User: The target is the F-box associated domain-containing protein from Caenorhabditis remanei.

Target sequence: MEGVTVKRLCTYGQFEYEKTMKALNYPSEICFDTNQFTSHESLSKFYIQNLDYLDFGDGFLVTLDDLLLINCKHIGVTFSRLREKHLNIYLKSWLRGQKEELEHVCLLASRINWEEVVPYNKEVLLKGLKYTTVSDDVERLFYCSVPDTDGKRVVAIKGGYDIRRKDGRLFTIVLQNDFPRFEMFVWSNDQ

Starting minibinder: MLKQINLYNLKGKEKAELIDEDDNKSFYPIDGDEAKFLEQFSEEERKKLKKVFEVFKEFMKKR

The two are predicted to dock like this:
């Protein structure tokens, strides 16, 4: 029995990622605190491994093409350069595809300076999408199949924008008024 | 057996934290008795942990 050894690897500080991942037989859940990859090609090798959880910390440039390639349950990017038009394309692409694995996306837009902390503009981000606005008074519990970095599996969602795919899959977009946070929650049931 | 490994390569705070399926935490004794610590793991797990910590220790030396 080769045995399940380690499900999640989290690294903080500088590391030899390829050697460490190889020694652990490529855990399916990965948290990268700081980008130490010498090329984007080296990083992209991890995308094709059908991971369950990817969290990108400082110094990563996660592109729209990267998001479209990644096939996992959870994607987190702490210093994202992606803005409304990129995410609009991503959502439209997801609506056309049949991806059963995605459960949660969390992006925090990076700041260029203190004046560049700009929340996501709903009108641009959701342009051309049919959605229902959920009142902020409505709270729903989202159960993650993969825990966050603190071991938490439950997220309380207040309000949001509900979008239903033609196959009946429901997802909720959550934006914050004063903070550049984008979240997408894909519900396990069609309603 | 192990759910998660946290590796910290931060000056003055170098450590390796292992978390089992029951959320019990332990710290790999980088400067201590590794053999005694590894007794709690299967032979297959010991091999993999030794490889990981060899890589980790080698990288710390280069800094």
């Amino acid at each position: 029995m080769e045995g399940v050894t380690v499900k999640r690897l989290c690294t903080y500080g500088q590391f030899e990622y390829e050697k460490t991942m190889k020694a652990l037989n490529y855990p399916s859940e990965i948290c990268f605190d700081t980008n130490q990859f010498t090329s984007h090609e080296s990083l992209s090798k991890f995308y094709i491994q059908n991971l369950d959880y990817l969290d990108f910390g400082d110094g990563f440039l996660v592109t729209l093409d990267d998001l479209l390639l990644i096939n996992c349950k959870h994607i987190g990017v702490t210093f994202s350069r992606l803005r409304e038009k990129h995410l609009n394309i991503y959502l439209k692409s997801w609506l056309r595809g049949q991806k059963e694995e995605l459960e949660h996306v969390c992006l925090l837009a990076s700041r260029i300076n203190w004046e560049e902390v700009v929340p996501y503009n709903k009108e641009v981000l959701l342009k051309g999408l049919k959605y229902t606005t959920v009142s902020d008074d409505v709270e729903r519990l989202f159960y993650c199949s993969v825990p966050d970095t603190d071991g938490k599996r439950v997220v309380a969602i207040k309000g949001g924008y509900d979008i239903r795919r033609k196959d009946g899959r429901l997802f909720t977009i959550v934006l914050q008024n004063d903070f550049p946070r984008f979240e997408m929650f894909v519900w396990s049931n069609d309603q | 057996m192990l759910k998660q490994i946290n590796l910290y390569n931060l000056k003055g705070k170098e450590k390796a934290e292992l978390i089992d399926e029951d959320d019990n935490k332990s710290f790999y004794p980088i400067d201590g008795d590794e053999a005694k610590f590894l007794e709690q793991f299967s032979e297959e797990e010991r091999k993999k942990l030794k490889k990981v910590f060899e890589v980790f220790k080698e990288f710390m030396k280069k800094r």

Reply: All structures and changes in binding described here are predicted, not measured.

User: What happens with methionine in place of Leu7 and lysine in place of Asn9 in the binder?

Reply: The calculation disfavors this mutant. Both original residues lie in the binder's first strand, which pairs with a target strand. Leu7 rests against the target's Leu9 and Phe15, while Asn9 hydrogen-bonds to the backbone of target Gln14. The mutant has no reliable pose, so its contacts are unknown.

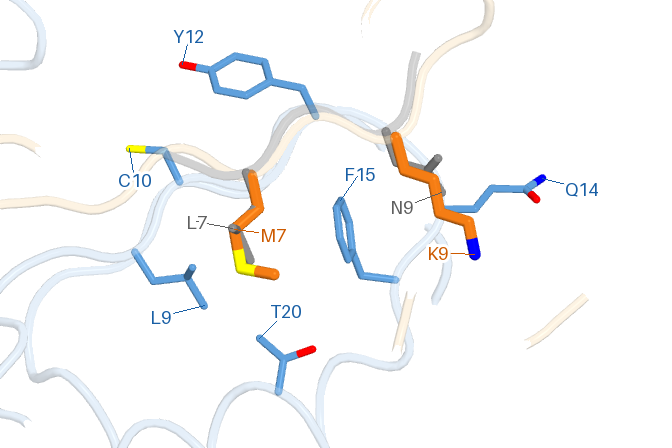
Methionine in place of Leu7 and lysine in place of Asn9, with old side chains gray, new ones orange, and target residues including Leu9, Gln14 and Phe15 blue. Here and below, any dashes link polar atoms that lie close in one sampled model; only those that persist from model to model count as bonds in the text.

User: And glutamate in place of Asn9, with aspartate in place of Leu10?

Reply: The modelled interaction gets weaker, and the binder's placement becomes uncertain. Leu10 originally lies against the target's Tyr12 and Gly13. A small charged group may cover that surface poorly, though losing Asn9 could matter as much.

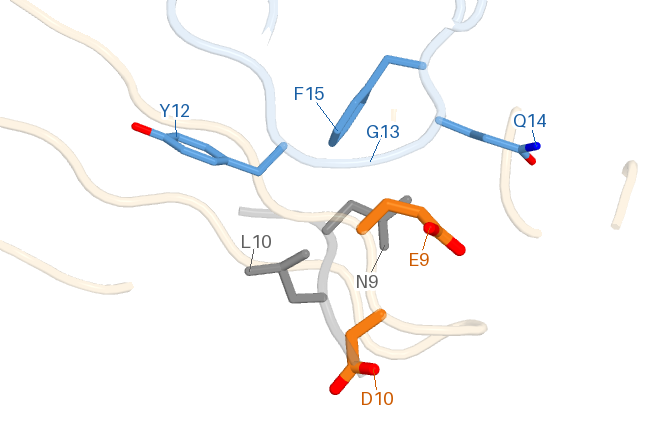
Glutamate in place of Asn9 and aspartate in place of Leu10, near target Tyr12, Gly13 and Gln14.

User: What about arginine in place of Lys3 and tyrosine in place of Phe56?

Reply: Predicted binding is essentially unchanged, so the baseline stays. Arg3 keeps the backbone hydrogen bonds to target Lys7 and Arg8, though its charge sits near the like charge of Arg8. Tyr56, in the binder's second helix, meets target Phe15 as phenylalanine does. The binder's Leu2 loses its backbone bond to target Thr5.

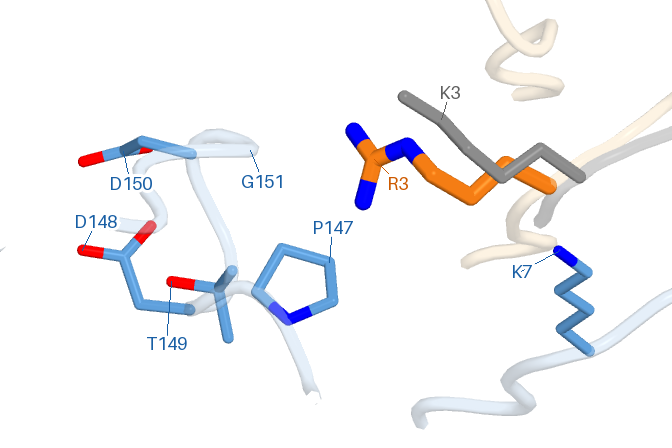
Arginine in place of Lys3, with target Lys7, Asp148 and Asp150.

User: Aspartate in place of Asn6 and serine in place of Phe56?

Reply: This mutant is strongly disfavored by the calculation and cannot be placed with confidence. In the baseline, Asn6 touches target Tyr12. Serine lacks the ring that both phenylalanine and tyrosine set against target Phe15, a plausible cost, but the aspartate may contribute too.

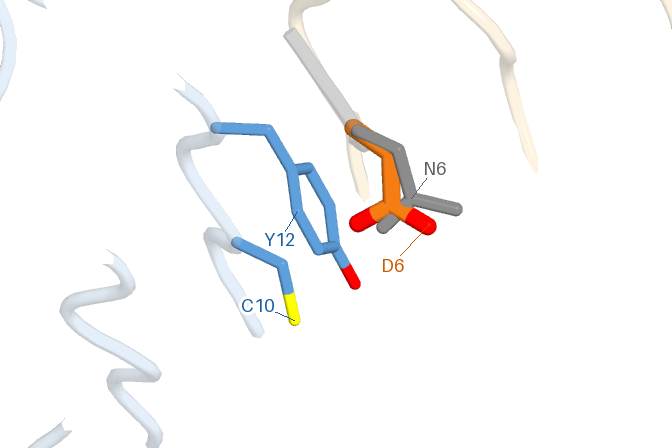
Aspartate in place of Asn6, laid onto the baseline pose beside target Cys10 and Tyr12.

User: How does isoleucine in place of Tyr8 fare, with threonine in place of Lys48?

Reply: The modelled interaction weakens. The baseline has Tyr8 against target Tyr12, and Lys48, in the second helix, against target Thr5. The replacements remove an aromatic ring and shorten a long side chain, but without a dependable pose neither can be singled out.

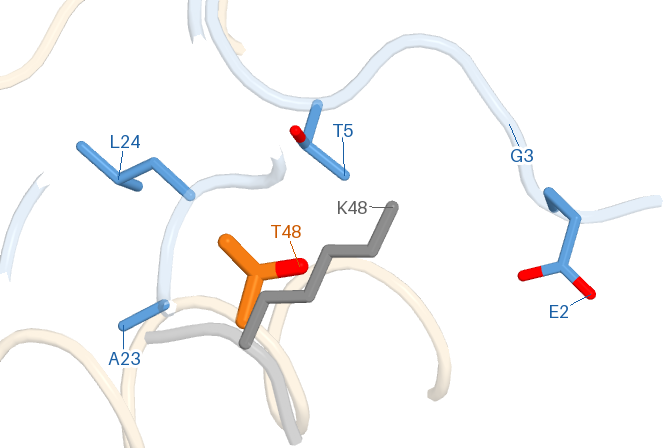
Threonine in place of Lys48, laid onto the baseline pose near target Thr5, Ala23 and Leu24.

User: Lysine in place of Ile5 and arginine in place of Val55?

Reply: The modelled interaction gets much weaker, with no clear pose. Ile5 normally nestles against the target's Val6 and Leu9, and Val55 against its Lys19. One new positive charge would probably face greasy side chains, and the other a like charge.

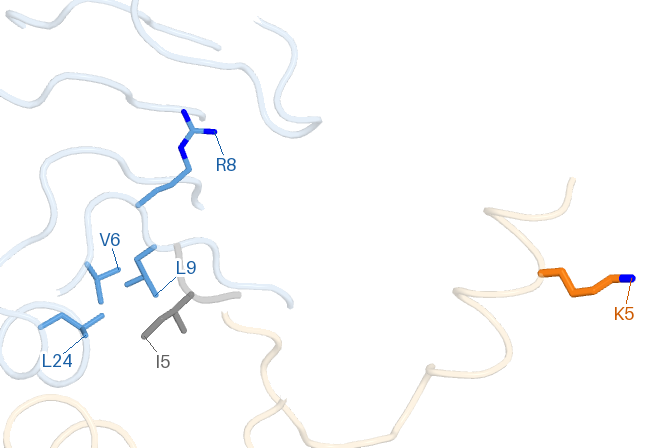
Lysine in place of Ile5, laid onto the baseline pose among target Val6, Leu9 and Leu24.

User: Arginine in place of Lys3 again, now with isoleucine in place of Val55?

Reply: The calculation favors this mutant, and it becomes the baseline. Arg3 behaves as before, and Leu2 again loses its bond to target Thr5. Ile55 keeps the contact with target Lys19, and its extra carbon may cover that side chain's nonpolar stem better. The earlier neutral result with Arg3 hints at isoleucine as the cause, without isolating it.

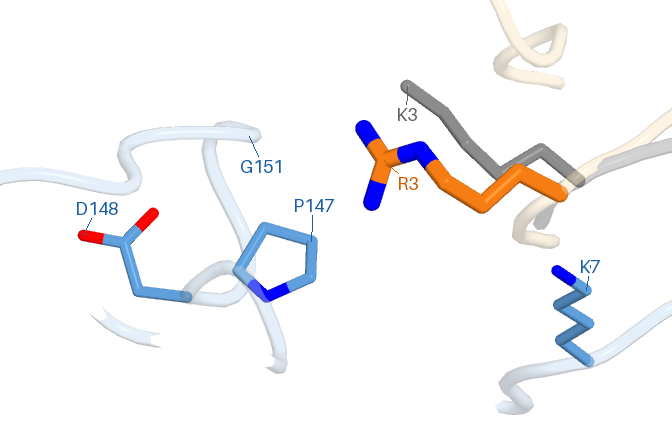
Arginine in place of Lys3, beside target Lys7, Pro147 and Asp148.

User: Isoleucine in place of Asn9 and arginine in place of Ile55?

Reply: The calculation heavily disfavors the pair and settles on no arrangement. Isoleucine's side chain cannot hydrogen-bond to the backbone of target Gln14 as asparagine's can. Arginine at 55 accompanies a large drop for the second time, consistent with repulsion from target Lys19.

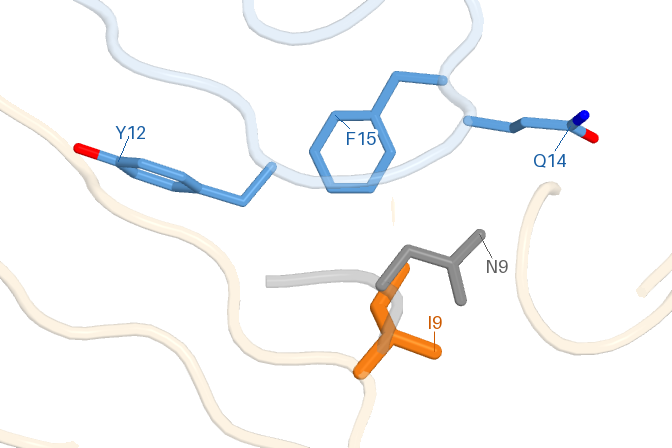
Isoleucine in place of Asn9, laid onto the baseline pose near target Tyr12, Gln14 and Phe15.

User: Valine in place of Asn6 and asparagine in place of Leu7?

Reply: The modelled interaction is far weaker, and the pose is unresolved. A polar amide likely suits target Leu9 and Phe15 poorly compared with leucine. Replacing Asn6, which touches target Tyr12, may add to the loss.

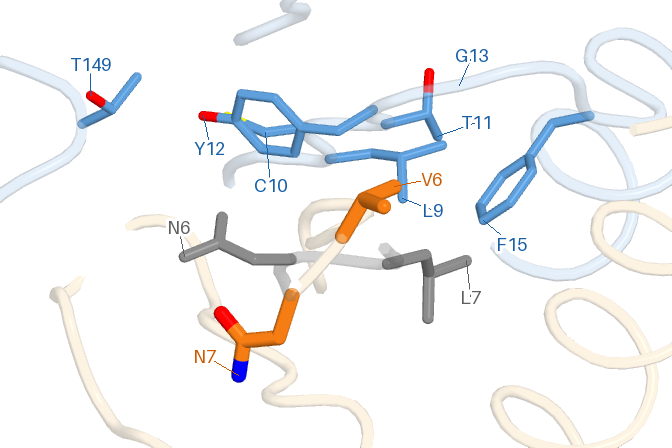
Valine in place of Asn6 and asparagine in place of Leu7, laid onto the baseline pose near target Leu9, Tyr12 and Phe15.

User: What of phenylalanine in place of Leu7 and glutamine in place of Asn9?

Reply: This mutant is disfavored by the calculation. Phe7 preserves leucine's contacts, including backbone bonds to target Cys10 and Tyr12. Gln9 lies against target Gly13, Gln14 and Phe15 but loses the hydrogen bond to Gln14, perhaps because its amide reaches too far. The binder's Leu10 also leaves target Tyr12.

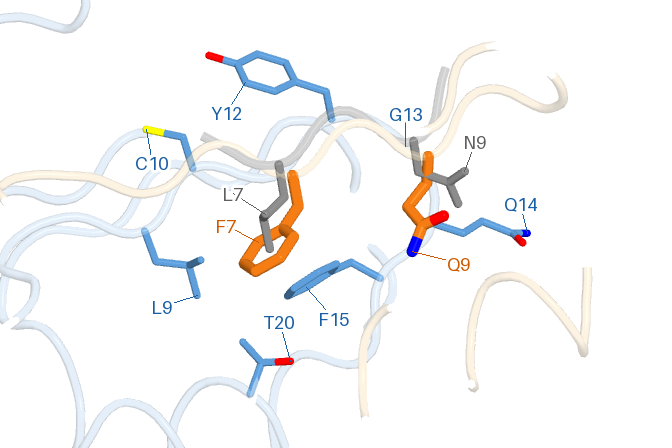
Phenylalanine in place of Leu7 and glutamine in place of Asn9, with target Leu9, Gln14 and Phe15.

User: Isoleucine in place of Leu7 and asparagine in place of Pro29?

Reply: The modelled interaction gets stronger, and both replacements enter the baseline. Ile7 retains the strand pairing and target Phe15 but gives up target Leu9. Position 29, in the third strand, has no steady target contact before or after. The binder's Val52 and Ile55 newly reach target Thr20 and Glu16, respectively, so the helix may sit better, though which replacement causes that is unclear.

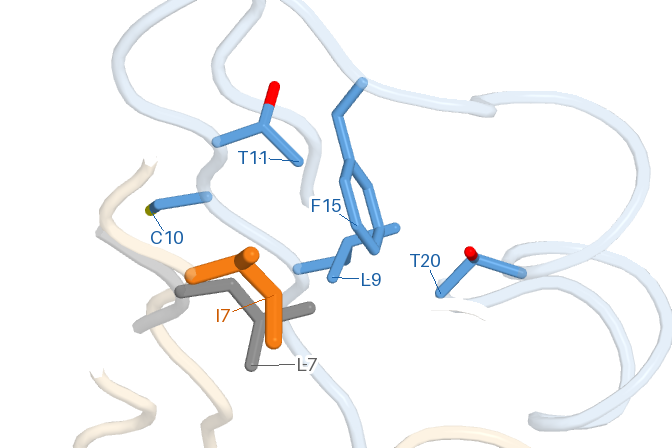
Isoleucine in place of Leu7, with target Leu9, Phe15 and Thr20.

User: Methionine in place of Ile5 and tyrosine in place of Asn6?

Reply: The calculation strongly disfavors this mutant, leaving its pose in doubt. Baseline Ile5 fits against target Val6 and Leu24. Methionine is also hydrophobic, so isoleucine's branched, strand-friendly shape may matter. Alternatively, a bulky tyrosine may crowd target Tyr12.

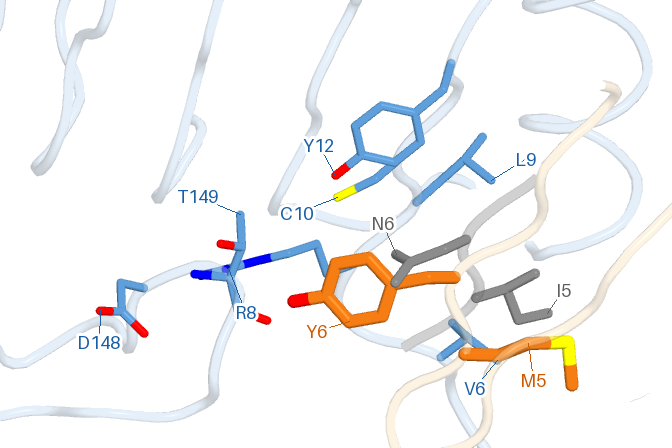
Methionine in place of Ile5 and tyrosine in place of Asn6, laid onto the baseline pose near target Val6, Leu9 and Tyr12.

User: Phenylalanine in place of both Leu2 and Ile7?

Reply: The modelled interaction holds about level, and the baseline stands. Leu2, in the opening loop, only grazes the target, whereas Phe2 contacts its Val6 and forms backbone bonds with its Thr5 and Lys7. Phe7 regains target Leu9, and the binder's Gln4 bonds to the backbone of target Thr149. Losses may offset these gains: Arg3 lets go of target Lys7, Ile5 of target Leu24, and Val52 of target Thr20.

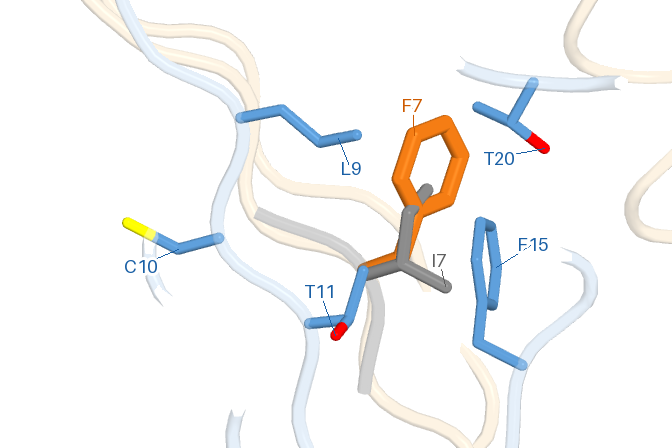
Phenylalanine in place of Ile7, with target Leu9, Thr11 and Phe15.

User: Methionine in place of Leu2 and serine in place of Ile5?

Reply: The modelled interaction weakens sharply, and no trustworthy pose emerges. Since Leu2 contributes little contact, serine is the likelier cause, being too small and polar to fill Ile5's space beside target Val6 and Leu24.

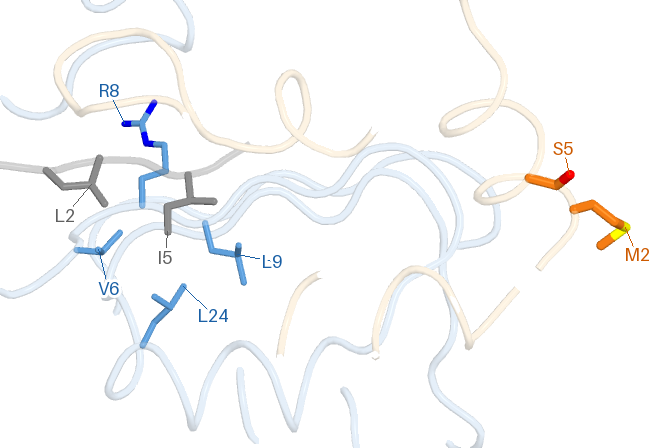
Methionine in place of Leu2 and serine in place of Ile5, laid onto the baseline pose near target Val6, Leu9 and Leu24.

User: Leucine in place of Ile7 and methionine in place of Lys48?

Reply: This mutant is favored by the calculation and is the new baseline. Leu7 recovers target Leu9. Met48 trades lysine's hydrogen bond to the backbone of target Val4 for contact with target Val4, Val6 and Leu24, a nonpolar patch that plausibly suits a flexible, uncharged chain. The binder's Asn9 gains target Phe15, while Ile5, Asn6 and Val52 lose target Leu24, Tyr12 and Thr20, respectively. The replacements' separate shares are unknown.

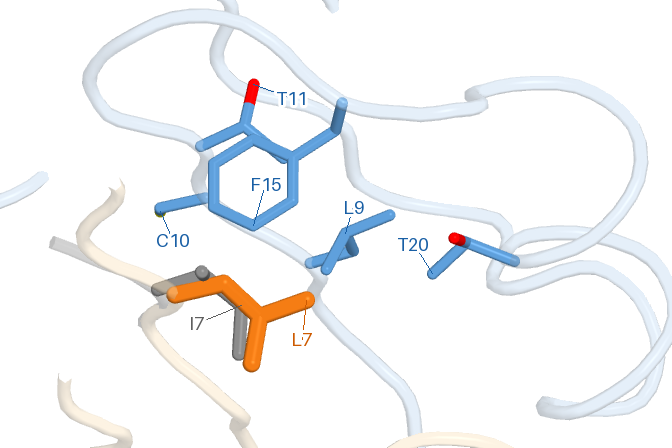
Leucine in place of Ile7, with target Leu9, Cys10 and Phe15.

User: Aspartate in place of both Arg3 and Val52?

Reply: The calculation disfavors this by a wide margin and yields no convincing pose. Arg3 holds target Lys7 and Arg8 through its backbone, which aspartate could in principle also do. Val52 sits on target Leu24, where burying a charge is probably costly.

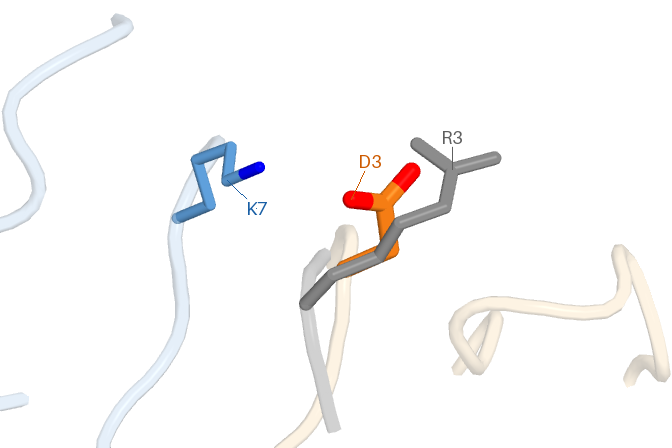
Aspartate in place of Arg3, beside target Lys7.

User: Valine in place of Leu7 and tryptophan in place of Phe59?

Reply: The modelled interaction gets weaker. Val7 keeps the strand pairing and target Phe15 but swaps target Leu9 for Thr11. Trp59, in the second helix, keeps phenylalanine's contacts with target Gln14, Phe15 and Glu16 and adds a hydrogen bond to the Gln14 backbone. The binder's Asn9 loses target Phe15. These shifts do not clearly explain the drop, since Ile7 also lacks the Leu9 contact in a favored mutant.

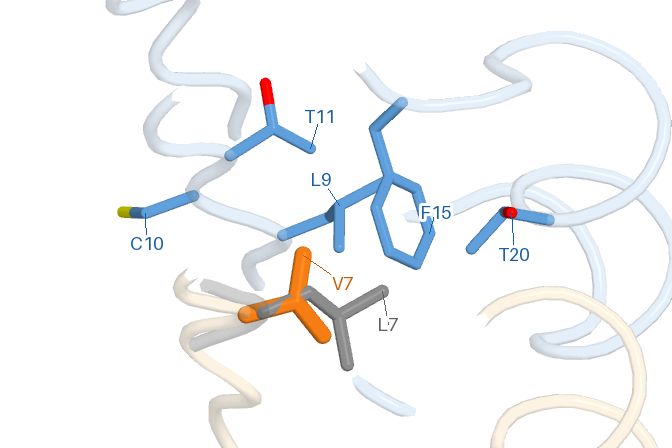
Valine in place of Leu7, with target Leu9, Thr11 and Phe15.

User: Which design comes out best, and what does this target want?

Reply: The last baseline is best, with a confidently modelled interface and predicted binding far stronger than at the start. It carries arginine in place of Lys3, asparagine in place of Pro29, methionine in place of Lys48 and isoleucine in place of Val55.

Final sequence: MLRQINLYNLKGKEKAELIDEDDNKSFYNIDGDEAKFLEQFSEEERKMLKKVFEIFKEFMKKR

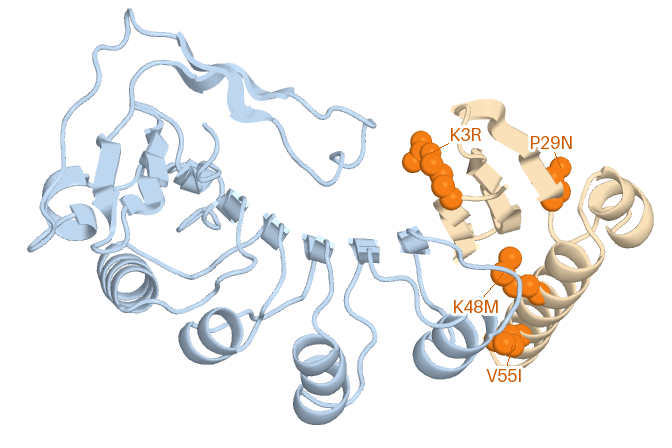
The final complex, with the target pale blue, the binder pale orange and side chains that differ from the start as orange spheres.

The predictions favor a binder strand whose positions 3, 5, 7 and 9 pair with the target backbone from Lys7 to Tyr12. They favor isoleucine at 5 against target Val6, a hydrophobic residue such as leucine at 7 against target Leu9 and Phe15, and asparagine at 9 bonding to target Gln14. Binder Tyr8 covers target Tyr12.

On the binder's helix, they favor nonpolar side chains: Met48 and Val52 at the patch around target Leu24, Ile55 against target Lys19, and aromatic rings at 56 and 59 against target Phe15.

Mutants with charged or small polar residues at binder positions 5, 7, 52, 55 or 56 are strongly disfavored, and every mutant replacing Asn6 or Asn9 is predicted to bind more weakly. Because all replacements come in pairs, these preferences for individual positions remain inferences.